# Substitutions in a minibinder for an Actinomycetes amidohydrolase family protein

The target was an amidohydrolase family protein from Actinomycetes.

Target sequence: MLWDRAQSLDVPLYLHPSNGVDVADVLSGHPELIGPMWSWGIDTSSHVLRLIFGGVFDRFPTAKLLVGHMGEGLPYALWRLDSRWDFHHHHGVELSLGHPSAYLRRNLWVTTGGVCDVPPLRCAIDALGADRVLFATDYPFESIPVATEFLRSARIFEAEREMISHANAEQLLQIDPVPVG

Starting binder: SDEEYLVRYMVSAFNQLLKKAKTFSDKQVEDITKAFEDYLDKYLEIGKSPDGAKKSAEAFDKLKKTIAKYAKSDDEYLDAMLLVQANSSLYFN

A model of the two together, with the target as the first chain:
């Protein structure tokens, strides 16, 4: 129902970091790692992979998924996911696109929210394309001026800055350009 | 300010999304858009006021009630809420 309606409307679904994954034993004794510092990112990225291997994007090939925090590490992992898929038993899973990374490249958009640093930004751009990255602030967890200054001063090409700051969002939502100032 | 600009941008984008969906009349779109703007104004107060989170949640509940009042089916309500989540992700997530 949800994926069917979102695909029909052609709007992205934002996957919010949250509950649903048991706390890993390796984090036992370190409550500071539970939540937005670490475990939410593992939860979110794991859920994205569960959607891929569960066949959601084969069933809904035009569905669009939006994930914050520069993609929760997924842009970094594309080659490794494919390598392990090729090498290991598939356990009855079939991927019509052949590789897990193909779904990330086709169906995933990421935001800069909560990650005000260039190396992960460059990784997301190089792995997914500059057209797949949207500016966000992660307010109220991060300050809006910190996020806007990060994007303003980041060492990226000006074409990338224009895309990330507003043009990608306008294209993704299929709306007329909104004055940005 | 950056905050005022961000709210203006998000409200304009949301209004366009509602109009494109053609689910609601012009007046209904106006009412829903105003409720969304009120929600965004309260959302920005979360980091500035001890009761900001409560006021933001109340404004969001009002937005949901406004949509529920005008939606003629569960599907219309779901569709409108999908537009809310898609737009609110624009610069806050």
């Amino acid at each position: 129902m949800l994926w069917d309606r979102a695909q029909s409307l052609d709007v992205p679904l934002y996957l919010h970091p949250s509950n649903g994954v048991d706390v890993a034993d390796v984090l036992s004794g370190h409550p500071e790692l539970i939540g937005p510092m670490w475990s939410w990112g593992i939860d979110t990225s794991s859920h994205v992979l569960r959607l891929i291997f569960g066949g959601v994007f084969d069933r809904f090939p035009t569905a669009k998924l939006l994930v914050g925090h520069m993609g929760e590490g997924l842009p970094y992992a594309l080659w490794r996911l494919d390598s392990r898929w090729d090498f290991h038993h598939h356990h009855g899973v079939e991927l019509s696109l052949g590789h897990p990374s193909a779904y990330l490249r086709r169906n995933l958009w990421v935001t800069t929210g909560g990650v005000c640093d260039v190396p992960p930004l460059r990784c997301a751009i190089d792995a997914l394309g500059a057209d797949r990255v949207l500016f966000a602030t992660d307010y109220p967890f991060e300050s809006i001026p910190v996020a806007t200054e990060f994007l303003r001063s980041a060492r990226i090409f000006e074409a990338e800055r224009e895309m990330i700051s507003h043009a990608n969002a306008e294209q993704l939502l299929q709306i007329d350009p909104v004055p940005v100032g | 300010s950056d905050e005022e600009y961000l709210v203006r941008y998000m409200v304009s984008a949301f209004n366009q999304l509602l109009k494109k969906a053609k689910t609601f009349s012009d007046k209904q779109v106006e009412d829903i858009t105003k409720a969304f703007e009120d929600y965004l104004d309260k959302y920005l107060e979360i980091g500035k006021s001890p009761d900001g989170a409560k006021k933001s949640a109340e404004a969001f509940d009002k937005l949901k009630k406004t949509i529920a009042k005008y939606a003629k089916s569960d599907d219309e309500y779901l569709d409108a809420m999908l537009l809310v989540q898609a737009n609110s992700s624009l610069y806050f997530n």

However plausible they sound, all the structures and binding effects here were computed rather than measured.

## Gln16Pro

With Gln16Pro introduced, the binder's predicted affinity fell sharply. Gln16, in helix 1, had rested against the target's Ile175 and Asp176 and hydrogen-bonded to the Asp176 backbone. Proline kept no lasting contact and, lacking a backbone NH, probably strained the helix too. The starting binder remained our working design, the best so far and the basis for the next mutant.

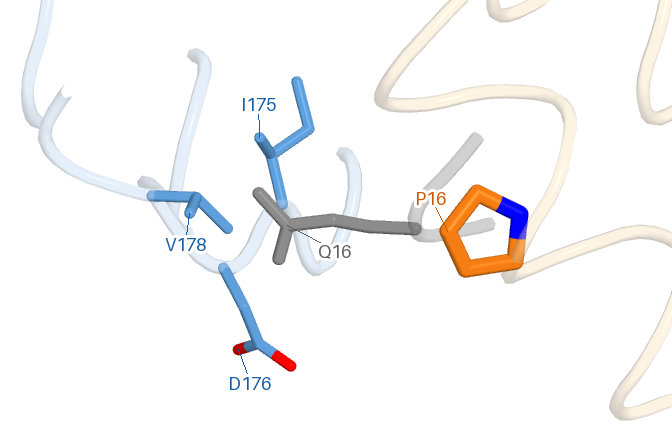
Gln16Pro beside the target's Ile175, Asp176 and Val178, with the old side chain in gray, the new one in orange and target residues in blue. In every panel, a dashed line is a polar contact in that particular model; the text counts only contacts that most of the models share.

## Leu6Ala/Lys20Val

The binder was next changed by Leu6Ala/Lys20Val, and predicted binding was severely impaired. In helix 1, Leu6 had only grazed the target's Ile144, while Lys20 had hydrogen-bonded to the backbone of Leu173 and Gln174. Valine's side chain cannot make such bonds, but this mutant could not be placed reliably on the target, and neither substitution could be singled out.

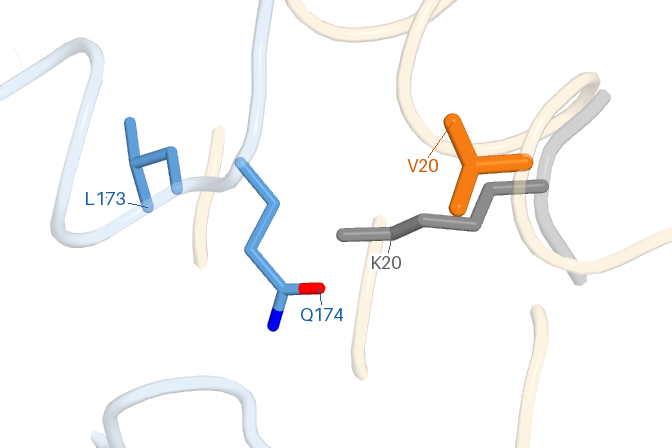
Lys20Val with the target's Leu173 and Gln174.

## Phe92Arg

In terms of predicted binding, Phe92Arg was a step backward. Phe92, in the binder's C-terminal tail, had paired backbone to backbone with the target's Asp138. Arginine merely brushed Tyr14 and Thr137, and the neighboring binder residues lost backbone hydrogen bonds to Thr137 and Thr111. Although binder Asn93 gained a bond to Asp138, the charged side chain seemed to unseat the tail.

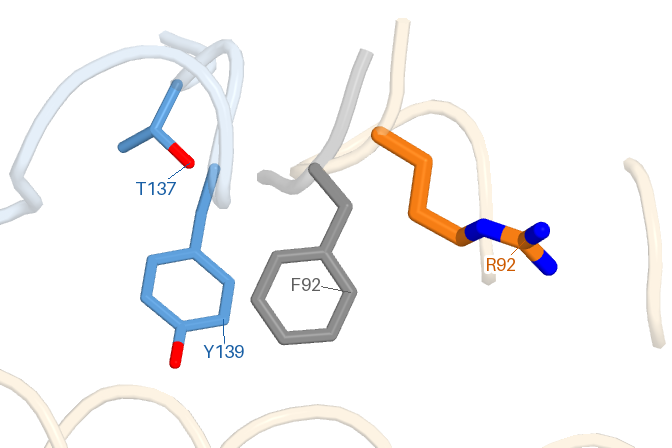
Phe92Arg near the target's Thr137 and Tyr139.

## Leu44Phe/Tyr91Glu

Following Leu44Phe/Tyr91Glu, predicted binding was reduced. In helix 2, phenylalanine still lay against the target's Tyr139, but Leu44's backbone hydrogen bond to it was gone. In the tail, Tyr91 had packed against the target's Phe135 and bonded to Thr137 and the Ser165 backbone. Glutamate instead touched Ala136 and bonded to the backbone of Thr137 and Asp138. Either substitution could have been responsible.

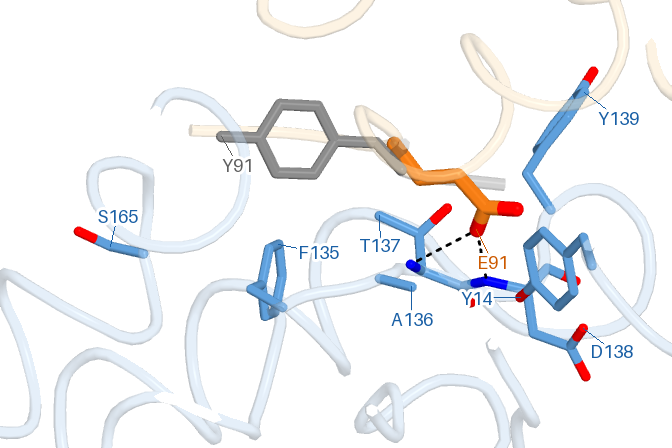
Tyr91Glu with the target's Phe135 through Tyr139, Tyr14 and Ser165.

## Ser12Asn

With Ser12Asn introduced, predicted affinity rose. Both serine and asparagine at this helix 1 position leaned on the target's Val178, and no new hydrogen bond appeared, so the contacts did not explain the gain. This mutant became the working design.

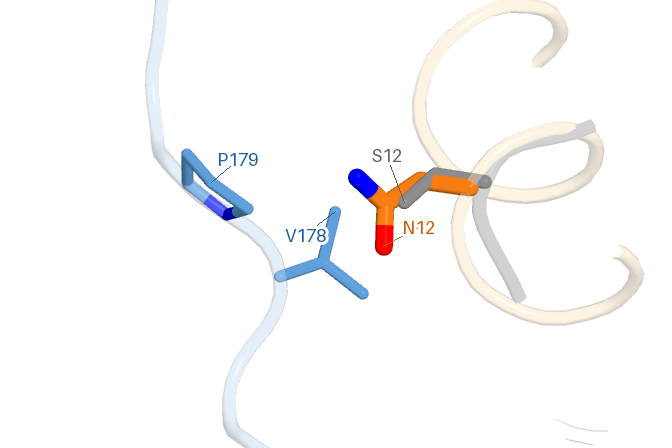
Ser12Asn beside the target's Val178 and Pro179.

## Leu17Phe

The binder was then changed by Leu17Phe, with a large loss in predicted binding. Leu17, in helix 1, had nestled against the target's Leu173 and Ile175. Phenylalanine kept Leu173 but traded Ile175 for Val11, while the binder's Tyr9, Asn12 and Lys20 each lost contact with a target partner. The ring may have been too bulky for the helix to sit as before.

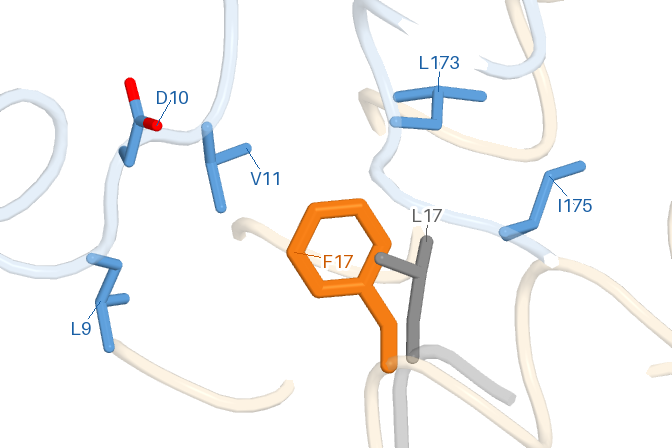
Leu17Phe among the target's Val11, Leu173 and Ile175.

## Leu82Tyr/Gln85Phe

For predicted binding, Leu82Tyr/Gln85Phe was a long step backward. In helix 4, Leu82 had fitted against the target's Leu2, Arg5, Ala6 and Leu9, and Gln85 had touched Leu13 and hydrogen-bonded to the backbone of Pro12 and Tyr14. No trustworthy bound arrangement emerged for the mutant. Crowding by tyrosine and loss of the glutamine amide were both possible causes.

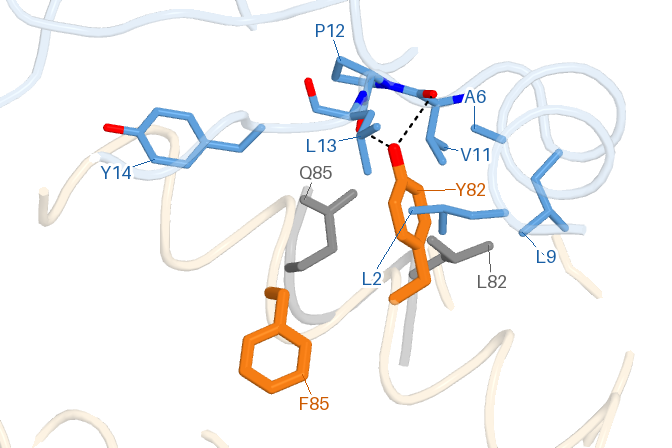
Leu82Tyr/Gln85Phe facing the target's Leu2, Ala6, Leu9, Pro12, Leu13 and Tyr14.

## Ser89Ala

Following Ser89Ala, predicted binding was enhanced. This position, at the end of helix 4, touched the target's Tyr14 before and after. Alanine favors helices and has no hydroxyl to bury, which may have helped, though the contacts showed no difference. It joined Asn12 in the working design.

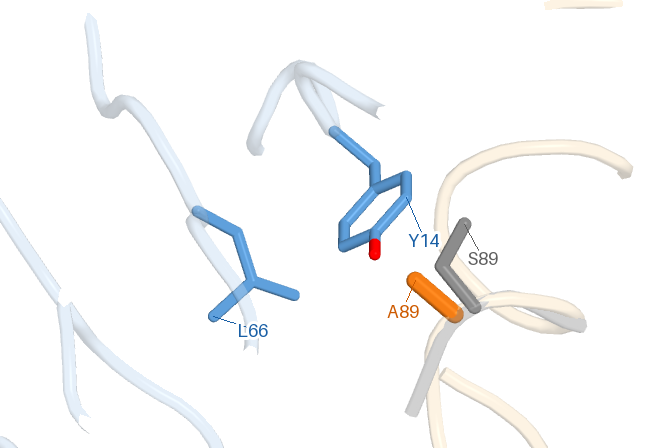
Ser89Ala with the target's Tyr14 and Leu66.

## Leu90Ile

With Leu90Ile introduced, predicted affinity fell. Leu90, at the start of the tail, had packed against the target's Ala169 and Leu173. Isoleucine kept Leu173 but exchanged Ala169 for Leu134, and the binder's Tyr91 lost its hold on Phe135 and Ser165. Branching closer to the backbone probably shifted the tail.

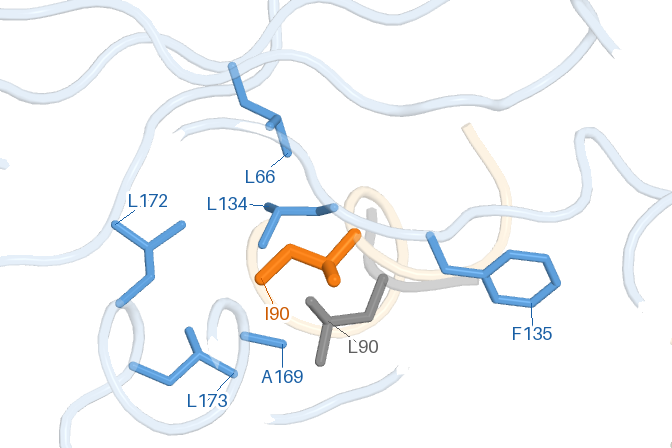
Leu90Ile among the target's Leu134, Phe135, Ala169 and Leu173.

## Glu3Ile

The binder was changed by Glu3Ile, and the predicted result was a steep decline in binding. Near the start of helix 1, both side chains touched the target's Ile144, and neighboring binder Asp2 stopped packing against Thr148. That hardly explained so large a drop, though a polar residue may suit the beginning of this helix better.

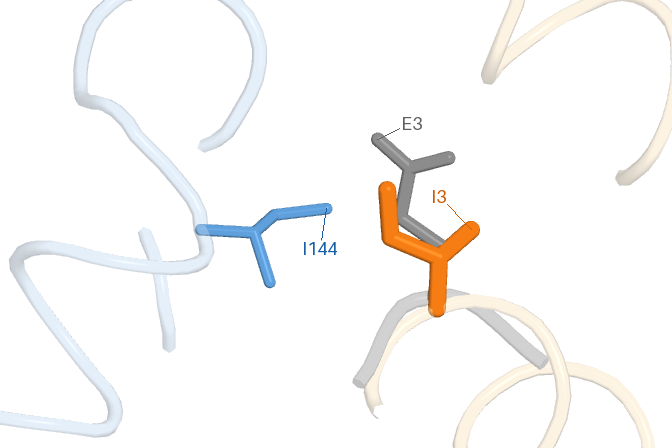
Glu3Ile beside the target's Ile144.

## Leu6Met/Tyr9Trp

In terms of predicted binding, Leu6Met/Tyr9Trp improved on the working design. In helix 1, methionine kept leucine's contact with the target's Ile144 and also reached Thr137. Tryptophan gave up tyrosine's contacts with His166, retained Val178 and a hydrogen bond to Glu170, and added Ala169 and Ile175.

The binder's tail also formed new backbone pairings with Phe135 and Tyr139, while losing a bond to Thr111. Broader nonpolar coverage probably helped, but neither substitution could be credited alone. Both were carried forward.

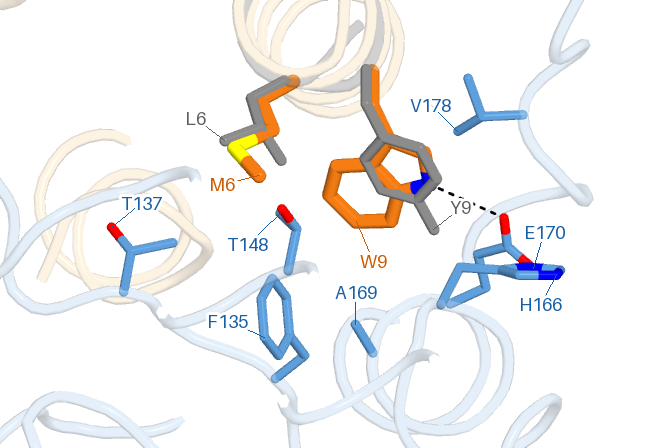
Leu6Met/Tyr9Trp with the target's Thr137, His166, Ala169, Glu170 and Val178.

## Ala13Ile

Following Ala13Ile, predicted binding was greatly reduced. Ala13, in helix 1, had only skimmed the target's Ile175 and Val178. Isoleucine packed against both, but binder Trp9 lost its packing with Glu170 and Ile175, and binder Glu3 left Ile144. The extra bulk apparently came at the expense of the rest of the helix.

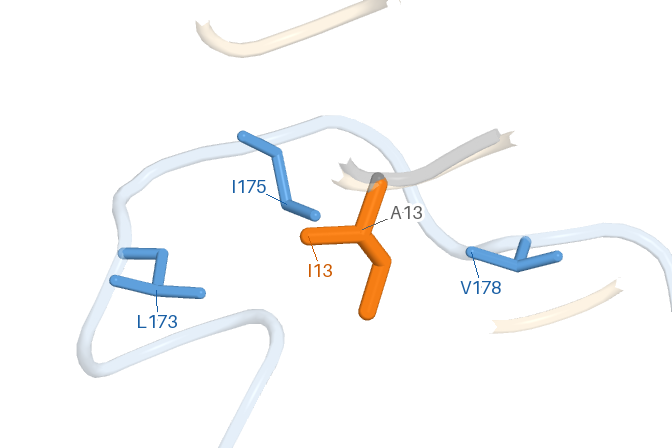
Ala13Ile against the target's Leu173, Ile175 and Val178.

## Asp75Thr

With Asp75Thr introduced, predicted affinity held about steady. Asp75, in helix 4, had formed a salt bridge with the target's Arg5. Threonine still touched that arginine but had no charge to pair with it. The bridge seemed dispensable, perhaps because binder Asp79 also paired with Arg5. The working design kept Asp75.

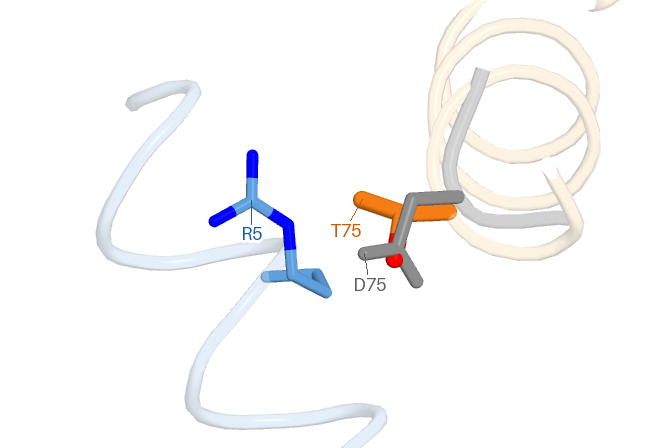
Asp75Thr beside the target's Arg5.

## Asn12Ser/Ala89Ser

The binder was changed back at two positions by Asn12Ser/Ala89Ser, with essentially no net effect on predicted binding. The serines still touched the target's Val178 and Tyr14, respectively. Elsewhere, binder Arg8 gained a hydrogen bond to the Pro179 backbone, while binder Tyr91 lost its pairing with Phe135. The earlier gains from Asn12 and Ala89 thus looked uncertain, or dependent on context, once Met6 and Trp9 were present. The working design nevertheless kept them.

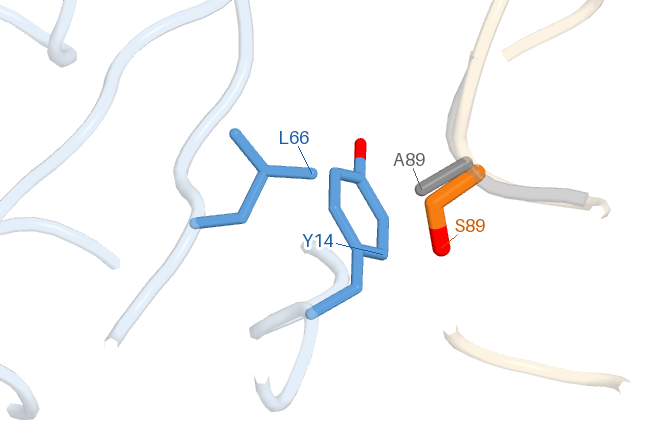
Ala89Ser with the target's Tyr14 and Leu66.

## Leu17Lys

For predicted binding, Leu17Lys was a major setback. Lysine preserved leucine's contacts with the target's Leu173 and Ile175 and added a hydrogen bond to the Leu173 backbone, but binder Lys20 lost its own bond there. Placing a charge against this nonpolar patch was probably costly. Together with the phenylalanine result, this suggested that both shape and hydrophobicity mattered at position 17.

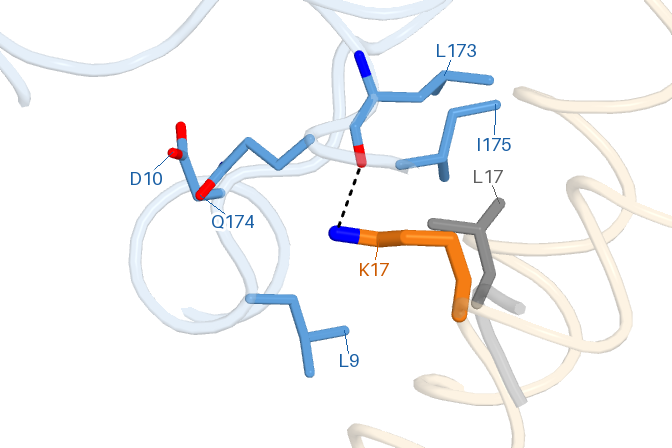
Leu17Lys near the target's Leu173, Gln174 and Ile175.

## Glu3Gln/Asn87Ile

Following Glu3Gln/Asn87Ile, predicted binding was practically unaltered. Glutamine touched the target's Ile144 as glutamate had, and position 87, in helix 4, remained at the fringe of Leu173. Unless the two effects canceled, position 3 did not need its negative charge. Neither substitution was retained.

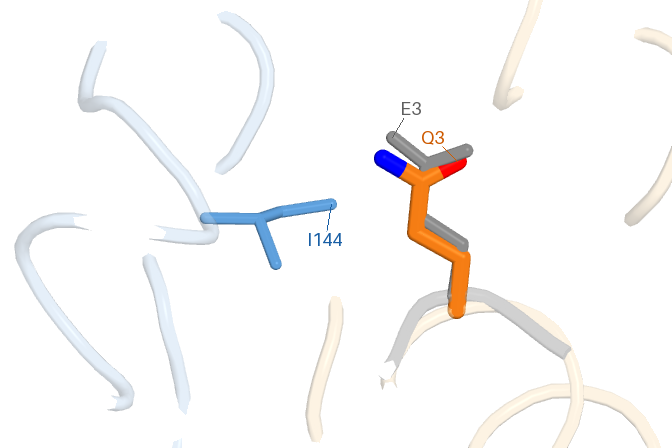
Glu3Gln beside the target's Ile144.

## Tyr91Asn

With Tyr91Asn introduced, predicted affinity fell. Tyr91 had paired with the backbone of the target's Phe135 and Thr137, packed against Phe135 and hydrogen-bonded to the Ser165 backbone. Asparagine only brushed Ala136 and Thr137, and the binder's Phe92 and Asn93 lost their backbone pairings with Tyr139 and Asp138. The tyrosine seemed to anchor the whole tail, consistent with the earlier mutant containing Tyr91Glu.

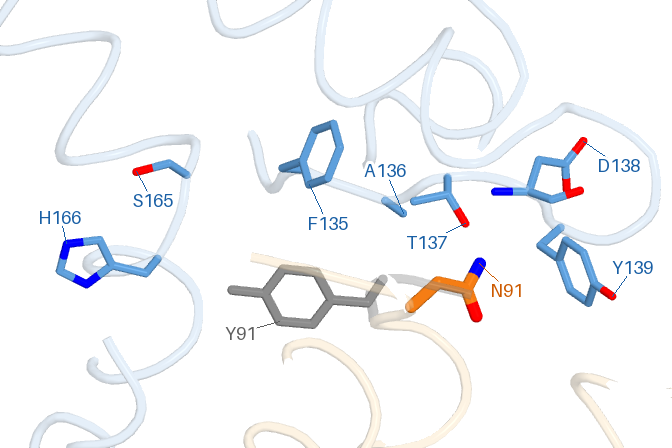
Tyr91Asn with the target's Phe135 through Tyr139, Ser165 and His166.

## Leu44Ala

The binder was changed by Leu44Ala, and predicted binding was heavily impaired. Alanine kept the backbone hydrogen bond to the target's Tyr139 but lost leucine's packing against it. Farther away, the binder's Trp9 and Lys20 lost hydrogen bonds to Glu170 and Leu173. Leucine's bulk may therefore have helped position more than helix 2 alone, and it stayed in the working design.

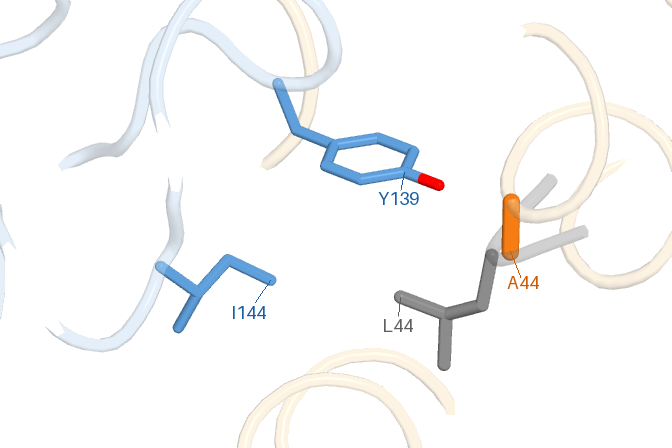
Leu44Ala near the target's Tyr139 and Ile144.

## What the predictions favored

The best design carried Leu6Met/Tyr9Trp/Ser12Asn/Ser89Ala. It was predicted to bind far better than the starting binder, with a confidently modeled interface.

Final binder: SDEEYMVRWMVNAFNQLLKKAKTFSDKQVEDITKAFEDYLDKYLEIGKSPDGAKKSAEAFDKLKKTIAKYAKSDDEYLDAMLLVQANSALYFN

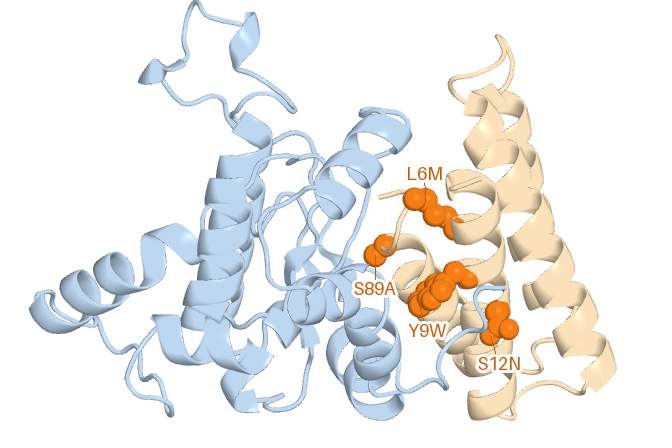
The final complex, with the target in pale blue, the binder in pale orange and the side chains that differ from the start as orange spheres.

Along helix 1, the predictions favored nonpolar side chains of the right size: Met6 and Trp9, tested as a pair, against the target's Thr137, Ile144, Ala169, Ile175 and Val178, a small Ala13, and Leu17 against Leu173 and Ile175. The binder's Gln16 and Lys20 supplied hydrogen bonds to the target's backbone nearby, and position 3 did best when polar.

In helix 2, they favored Leu44 against the target's Tyr139. In the tail, they favored Leu90 followed by the aromatic Tyr91 and Phe92, which appeared to support backbone pairing with the target's 135–139 loop. Helix 4 offered nonpolar Leu82 to the target's N-terminal helix and the Gln85 amide to the backbone of Pro12 and Tyr14, though these were only tested together. Binder positions 12, 75, 87 and 89 looked more forgiving.

The predictions argued against proline at binder position 16, isoleucine at 3 or 90, extra bulk at 13 or 17, charge at 17 or 92, and shrinking 44 or 91. Above all, they favored side chains that fitted their own patch of the target while leaving their neighbors' contacts in place.